The starting design is a 65-residue minibinder, modelled against one face of a YokE-like PH domain-containing protein from Bacillaceae.

Target sequence: MKAIYSQPYLIVNREIINNEQIYLQSEKYIFLFVDQIITSKDKFNIEEVLDLSYKLLSTNYCLLYLHTNQGIFTYKVESPPDKFIEEFVKLKRTY

Starting binder: MERIPMSLDEFLREMKRVAKKHKLSSEEVIRAYEAHKRANGYGSDESEELTDEQIARIRAVLAED

Co-folded model of the target and the binder:
């Protein structure tokens, strides 16, 4: 099965290099499938995900919120994830 | 550490809109916040359990128009 859409997001890892704490960013993906959303850390059945929203921050990034019956999961994205949300809304309208 | 922390006030601000749109009960929101705290690793201390004050806060916010 192929993903309908994939949304890149950033994770921030704290590393100790030369006795110094630094923050490194790496790119991961949120995949939208017909029946689930899969991220690098979580899997959700599509019916568990009630809504998506985002908050534009003062820097050049947004927080994408996945509102689920198990809480809100937050992902740092570099730009408004309009296409991802659009595809999610289309999928939910099918049922 | 992948998760971005969210305060109770932030959680309720976002969840209030979703709860009204999807007609969630206060019990469903309470359970969602309990799971949210566990999933986001707000520490392994006793603060992971909801206090009566937090439960009352959740109920009050959901009762607002």
């Amino acid at each position: 099965m192929k993903a309908i859409y994939s949304q890149p997001y950033l994770i921030v890892n704290r590393e100790i290099i030369n006795n110094e704490q630094i923050y490194l960013q790496s790119e991961k993906y949120i995949f939208l499938f017909v029946d689930q959303i899969i991220t690098s850390k979580d899997k959700f059945n599509i019916e568990e995900v009630l809504d998506l929203s985002y908050k534009l921050l003062s820097t050049n990034y947004c927080l994408l919120y996945l509102h689920t019956n198990q809480g809100i999961f937050t992902y740092k994205v570099e730009s408004p994830p309009d296409k991802f949300i659009e595809e999610f809304v289309k999928l939910k309208r099918t049922y | 550490m992948e998760r971005i922390p969210m305060s109770l006030d932030e959680f309720l601000r976002e969840m209030k809109r979703v709860a009204k749109k999807h007609k969630l009960s206060s019990e469903e929101v309470i359970r969602a916040y309990e799971a949210h705290k566990r999933a986001n690793g707000y520490g392994s201390d006793e603060s992971e359990e909801l206090t009566d004050e937090q439960i009352a806060r959740i109920r009050a916010v959901l009762a607002e128009d």

The binder's first two helices lie across target strands and a loop running from Asn69 to Gly71. Binder Met6, Phe11, Met15 and His36 gather around target Ile72, while binder Val18 rests on His67 and Lys21 forms a salt bridge with Asp51. The binder's N-terminal loop reaches toward target Ile11, Lys41 and Asp42.

All structures and outcomes here are computed predictions, with no affinity measurements behind them. Each design adds swaps to the incumbent, the best binder so far, and is compared with it.

## Design 1: Arg3→Tyr, Arg17→Glu

Predicted binding by this variant falls far behind that of the starting design. Arg3, in the N-terminal loop, forms a salt bridge with target Asp42 and lies against Phe73 and the like-charged Lys41. Arg17, in helix 1, only grazes the target near Asp51. Both swaps remove positive charge near an acidic residue, which may be costly, but the variant's placement is too uncertain to reveal its contacts. Neither swap is kept.

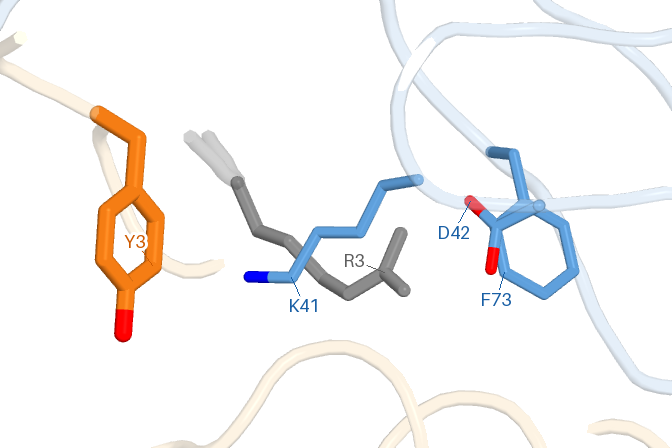
Arg3→Tyr, laid onto the earlier pose near Lys41, Asp42 and Phe73, with the old side chain gray, the new one orange and target residues blue. Throughout, dashed lines are the polar contacts of just the one model drawn; some don't hold up in repeat predictions, and the text doesn't count them.

## Design 2: His36→Asn

This swap has no appreciable effect on predicted binding. In helix 2, asparagine loses histidine's contact with target Gly71 but still touches Ile72 and hydrogen-bonds to its backbone. That shared bond may matter more than the ring. The incumbent stays.

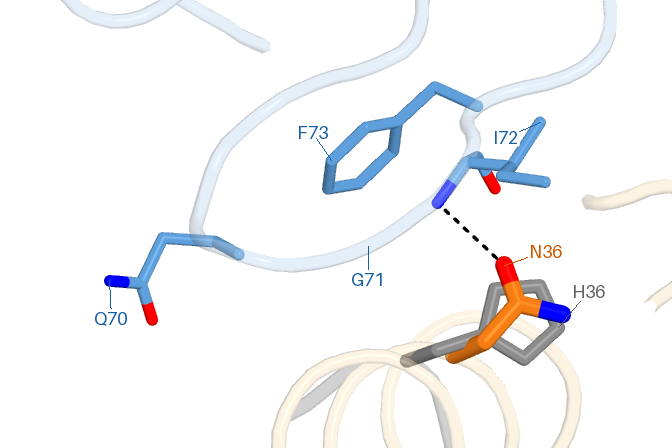
His36→Asn beside target Gly71 and Ile72.

## Design 3: Ala32→Phe, Ser44→Pro

The binder with these swaps is predicted to outbind the incumbent. Ala32, in helix 2, scarcely reaches the target, whereas phenylalanine extends to Leu50 and Asn69. Loop position 44 makes no lasting contact with either side chain. Elsewhere, binder Glu14 gains a salt bridge with target Lys55. Burying a ring against leucine is the likeliest benefit, though proline could also help by stiffening its loop. Both swaps carry forward.

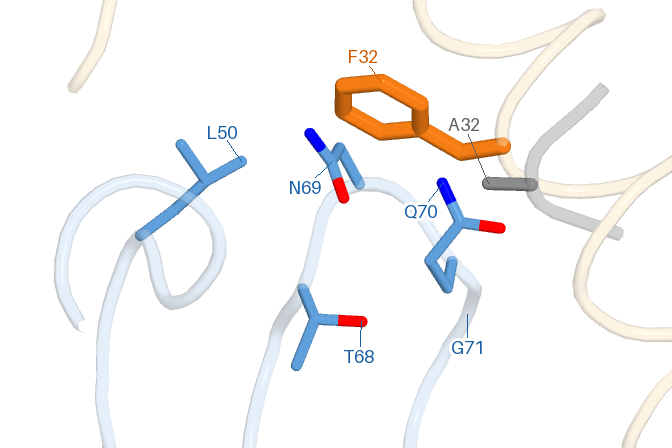
Ala32→Phe beside target Leu50 and Asn69.

## Design 4: Phe11→Tyr, Phe32→Ser, Ala35→Leu

With these swaps applied, binding is expected to go down. Tyr11 in helix 1 still meets target Ile72, and Leu35 in helix 2 still meets Gln70. Ser32, however, is too short to keep the packing against Leu50 and Asn69, and binder Glu14 loses its salt bridge. The missing ring is a plausible cause, although it is not tested alone. The incumbent stays.

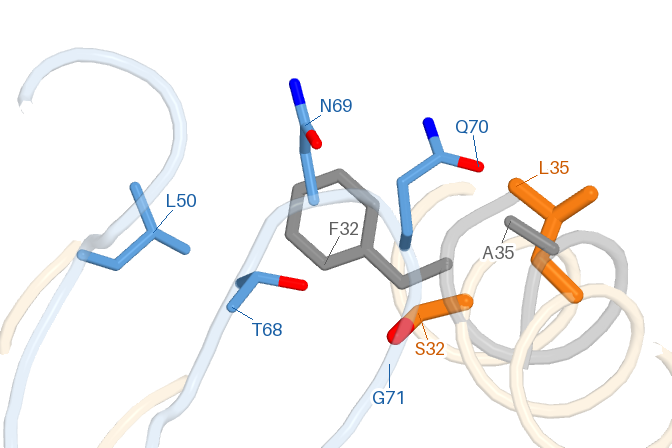
Phe32→Ser and Ala35→Leu near target Leu50, Asn69 and Gln70.

## Design 5: Met1→Gly

This variant behaves as an improved binder in the predictions. The terminal methionine rests on target Ile11, while glycine hardly touches the target. The contacts do not explain the gain, but they suggest that this packing is dispensable. Gly1 joins the incumbent.

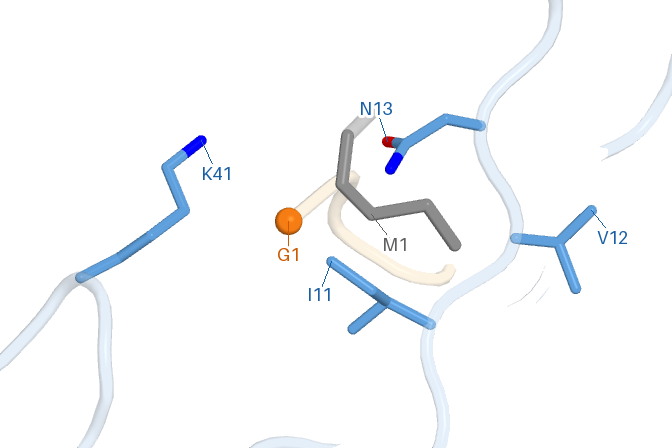
Met1→Gly near target Ile11 and Lys41.

## Design 6: Arg3→His, Phe32→Tyr

The computed effect of this pair on binding is about neutral. His3 replaces the salt bridge to target Asp42 with a hydrogen bond and ends the like-charge encounter with Lys41, changes that may offset each other. Tyr32 covers Leu50 and Asn69 as phenylalanine does, suggesting room for a hydroxyl. Neither swap is adopted.

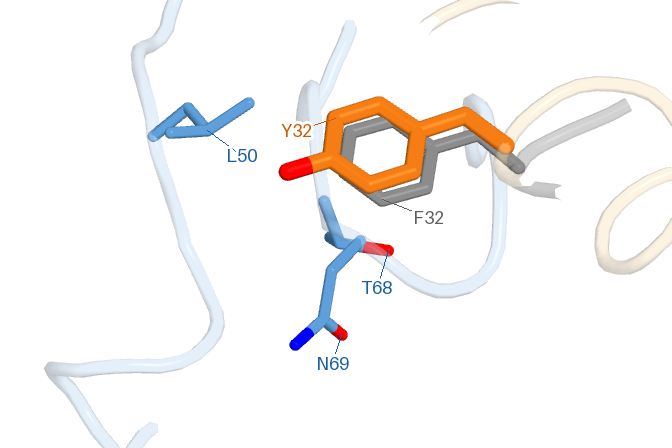
Phe32→Tyr beside target Leu50, Thr68 and Asn69.

## Design 7: Glu2→Tyr, Leu24→Asn

Predicted binding by this variant trails the incumbent's by a wide margin. Both positions lie in binder loops. Before and after the swaps, position 2 merely brushes target Val12 and position 24 merely brushes Leu50. These contacts leave the large drop unexplained, and both swaps are discarded.

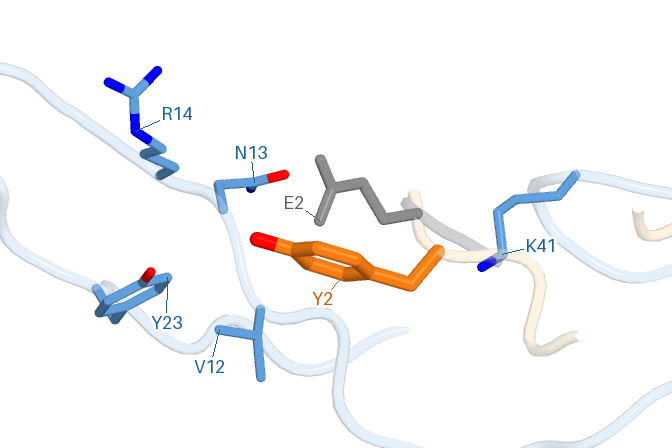
Glu2→Tyr near target Val12, Asn13 and Lys41.

## Design 8: Met15→Phe, Ala39→Asn, Asn40→Leu

These swaps are favorable for predicted binding. In helix 1, Phe15 keeps methionine's contact with target Ile72 and also reaches Leu50 and His67. In helix 2, Asn39 trades alanine's packing against Phe73 for a hydrogen bond to the Gln70 backbone. Leu40 settles against Gly71 and Phe73, where asparagine makes only glancing contact with the target.

Broader nonpolar coverage and a backbone hydrogen bond could each contribute, and this design cannot separate them. All three swaps carry forward.

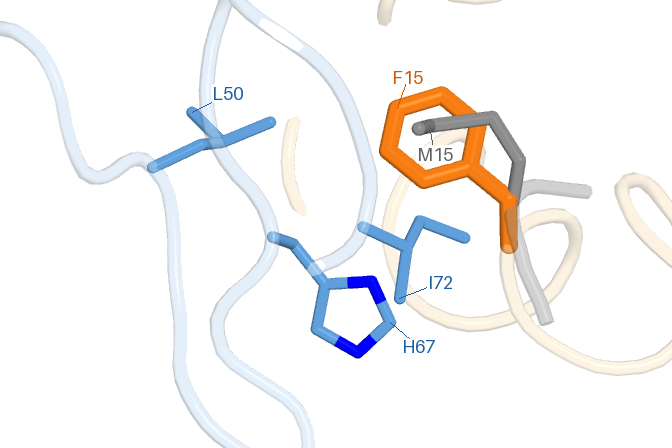
Met15→Phe among target Leu50, His67 and Ile72.

## Design 9: His22→Lys, Leu40→Asn

The binder with this pair is predicted to underperform the incumbent. His22, in helix 1, packs against target Leu50 and Asp51 and hydrogen-bonds to the latter. Lysine barely reaches Leu50 and, despite its positive charge, forms no salt bridge with Asp51. Asn40 gives up leucine's packing against Gly71 and Phe73. Either loss could account for the decline, and the incumbent stays.

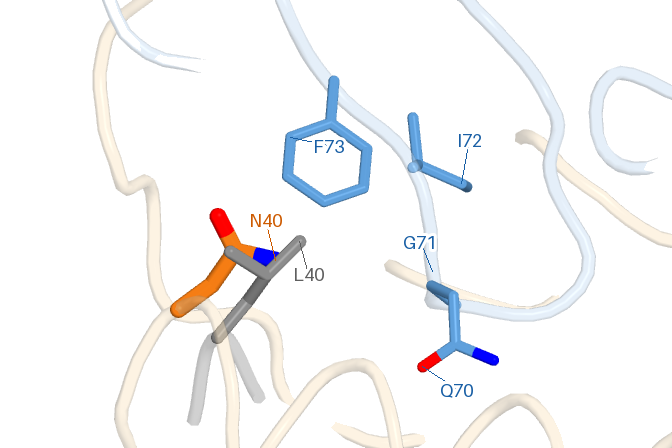
Leu40→Asn beside target Gly71 and Phe73.

## Design 10: Leu40→Asn, Asp65→Gln

If these swaps are applied, predicted binding goes down. Asn40 again loses the packing against target Gly71 and Phe73, this time with binder His22 intact. Position 65, at the binder's C-terminus, has no stable target contact in either form. The comparison points to position 40, where a small amide probably suits the aromatic surface less well than leucine. Neither swap is kept.

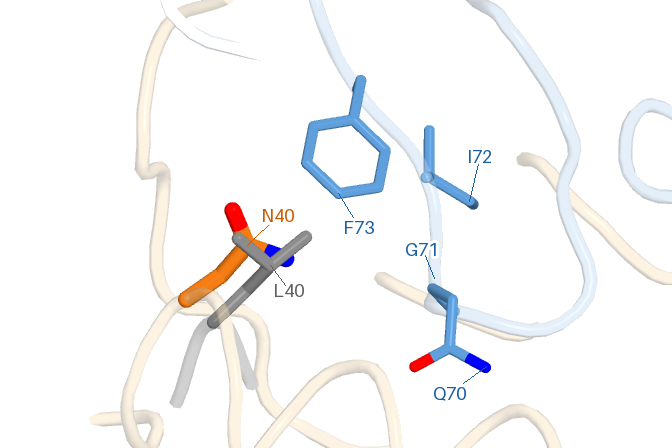
Leu40→Asn near target Gln70, Gly71, Ile72 and Phe73.

## Design 11: Glu14→Lys

This variant is modelled as roughly equivalent to the incumbent. Reversing the charge in helix 1 removes the salt bridge with target Lys55, while packing against Tyr65 persists. The bridge therefore seems to add little, as is common for ion pairs that compete with water. The incumbent keeps Glu14.

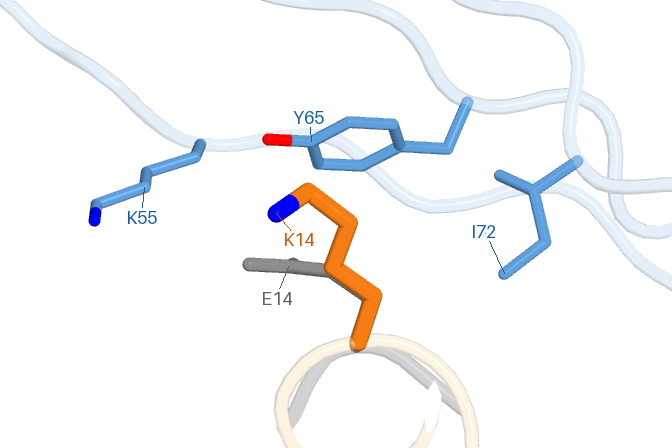
Glu14→Lys beside target Lys55 and Tyr65.

## Design 12: Glu14→Tyr, His22→Phe, Phe32→His

The predicted effect of these swaps on binding is strongly negative. Tyr14 loses the bridge to target Lys55 but adds a hydrogen bond to Tyr65. Phe22 still packs against Leu50 and Asp51 but cannot hydrogen-bond to the aspartate. His32, smaller and more polar than phenylalanine, retains Leu50 but loses Thr68 and Asn69.

Since Design 11 tolerates losing the bridge, suspicion falls more on positions 22 and 32, without singling out either. The incumbent stays.

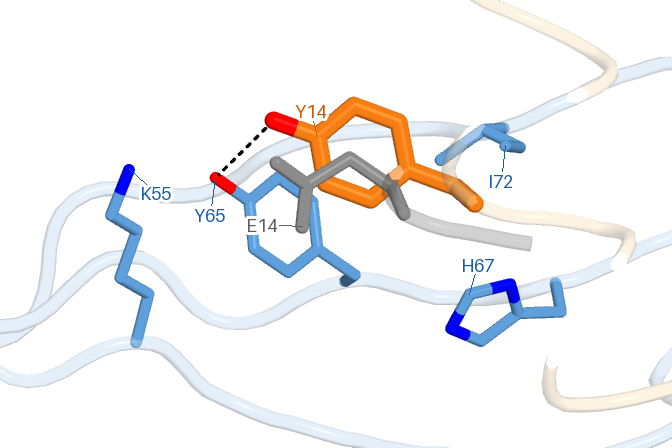
Glu14→Tyr beside target Lys55 and Tyr65.

## Design 13: Leu40→Met

Predicted binding by this variant resembles that of the incumbent. Methionine covers target Gly71 and Phe73 just as leucine does. Together with the asparagine variants, this suggests that position 40 needs a sizeable nonpolar side chain, with some freedom of shape. Leu40 remains.

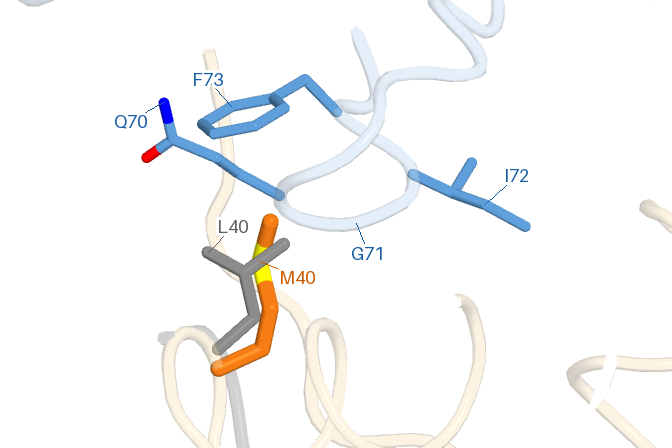
Leu40→Met against target Gly71 and Phe73.

## Design 14: Leu62→Ile, Asp65→Gln

This pair leaves predicted binding essentially unchanged. Neither position 62, in helix 3, nor the terminal position 65 holds a contact with the target before or after. The apparent tolerance of Gln65 strengthens the inference that Asn40 causes the decline in Design 10. The incumbent stays.

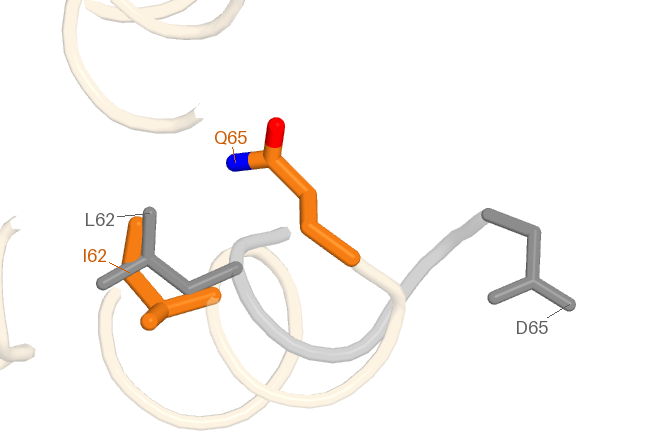
Leu62→Ile and Asp65→Gln, with no target residue close enough to be drawn.

## Design 15: Val18→Ser, Phe32→Lys

The binder with these swaps is predicted to fall far short of the incumbent. Val18, in helix 1, packs against target Leu50, Asp51 and His67, whereas serine offers hydrogen bonds to Asp51 and His67. Lys32 likewise trades the ring's packing for a hydrogen bond to Asn69, and binder His22 shifts its bond from Asp51 to the Leu50 backbone.

Both swaps strip nonpolar cover from Leu50. The new hydrogen bonds probably compensate poorly, since polar groups must shed water to form them. Both swaps are discarded.

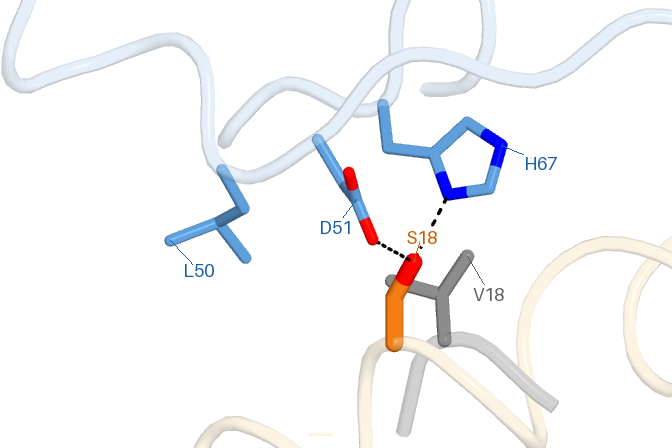
Val18→Ser beside target Leu50, Asp51 and His67.

## Design 16: Glu2→Tyr, Phe32→Asn

With this pair applied, binding is expected to go down. Tyr2 packs against target Ile11 and Lys41, which glutamate does not. Asn32 hydrogen-bonds to the Thr68 backbone but gives up the ring's packing against Leu50, Thr68 and Asn69. This fits a preference for a large ring at position 32, although Tyr2 also appears in the poorly performing Design 7 and may share responsibility. The incumbent stays.

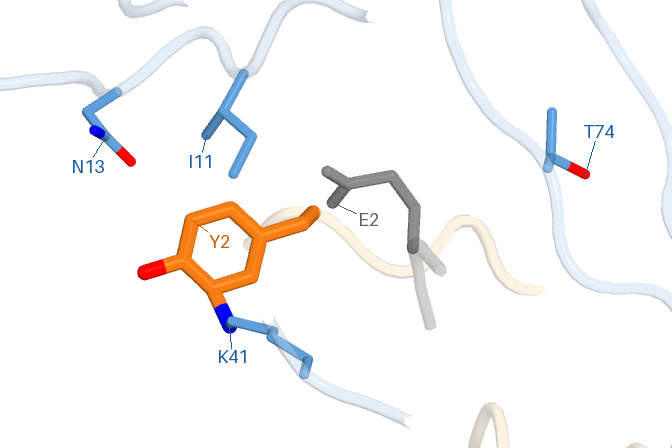
Glu2→Tyr near target Ile11 and Lys41.

## What the target asks of a binder

The overall best is Design 8, which carries Met1→Gly, Met15→Phe, Ala32→Phe, Ala39→Asn, Asn40→Leu and Ser44→Pro. Its predicted binding is far better than that of the start, and its interface is modelled with confidence.

Final binder: GERIPMSLDEFLREFKRVAKKHKLSSEEVIRFYEAHKRNLGYGPDESEELTDEQIARIRAVLAED

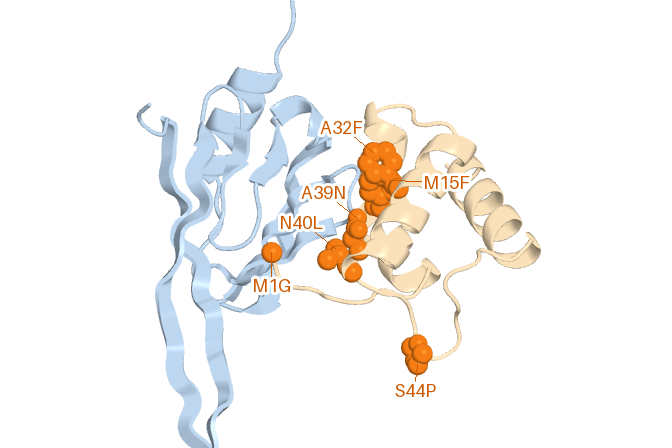
The whole final complex, with the target pale blue, the binder pale orange and side chains that differ from the start as orange spheres.

The predictions favor nonpolar coverage of target Leu50, His67, Ile72 and Phe73. Binder Phe15 spans the first three, with Val18 beside it and Met6 and Phe11 against Ile72. Position 32 appears to suit phenylalanine or tyrosine, and position 40 leucine or methionine. Because many swaps come in groups, these preferences are largely inferred.

The favored designs also place hydrogen-bonding side chains around that patch: binder His22 toward target Asp51, histidine or asparagine at position 36 toward the Ile72 backbone, and Asn39 toward the Gln70 backbone. Binder Lys21 pairs with Asp51 but is never varied, while the charge at position 14 appears to matter little.

The predictions argue against serine, asparagine, histidine or lysine at binder position 32, serine at 18 and asparagine at 40. They also counsel caution over replacing His22, introducing Tyr2 or Asn24, or removing Arg3 and Arg17 together. Above all, they disfavor trading the packing around target Leu50 for extra hydrogen bonds.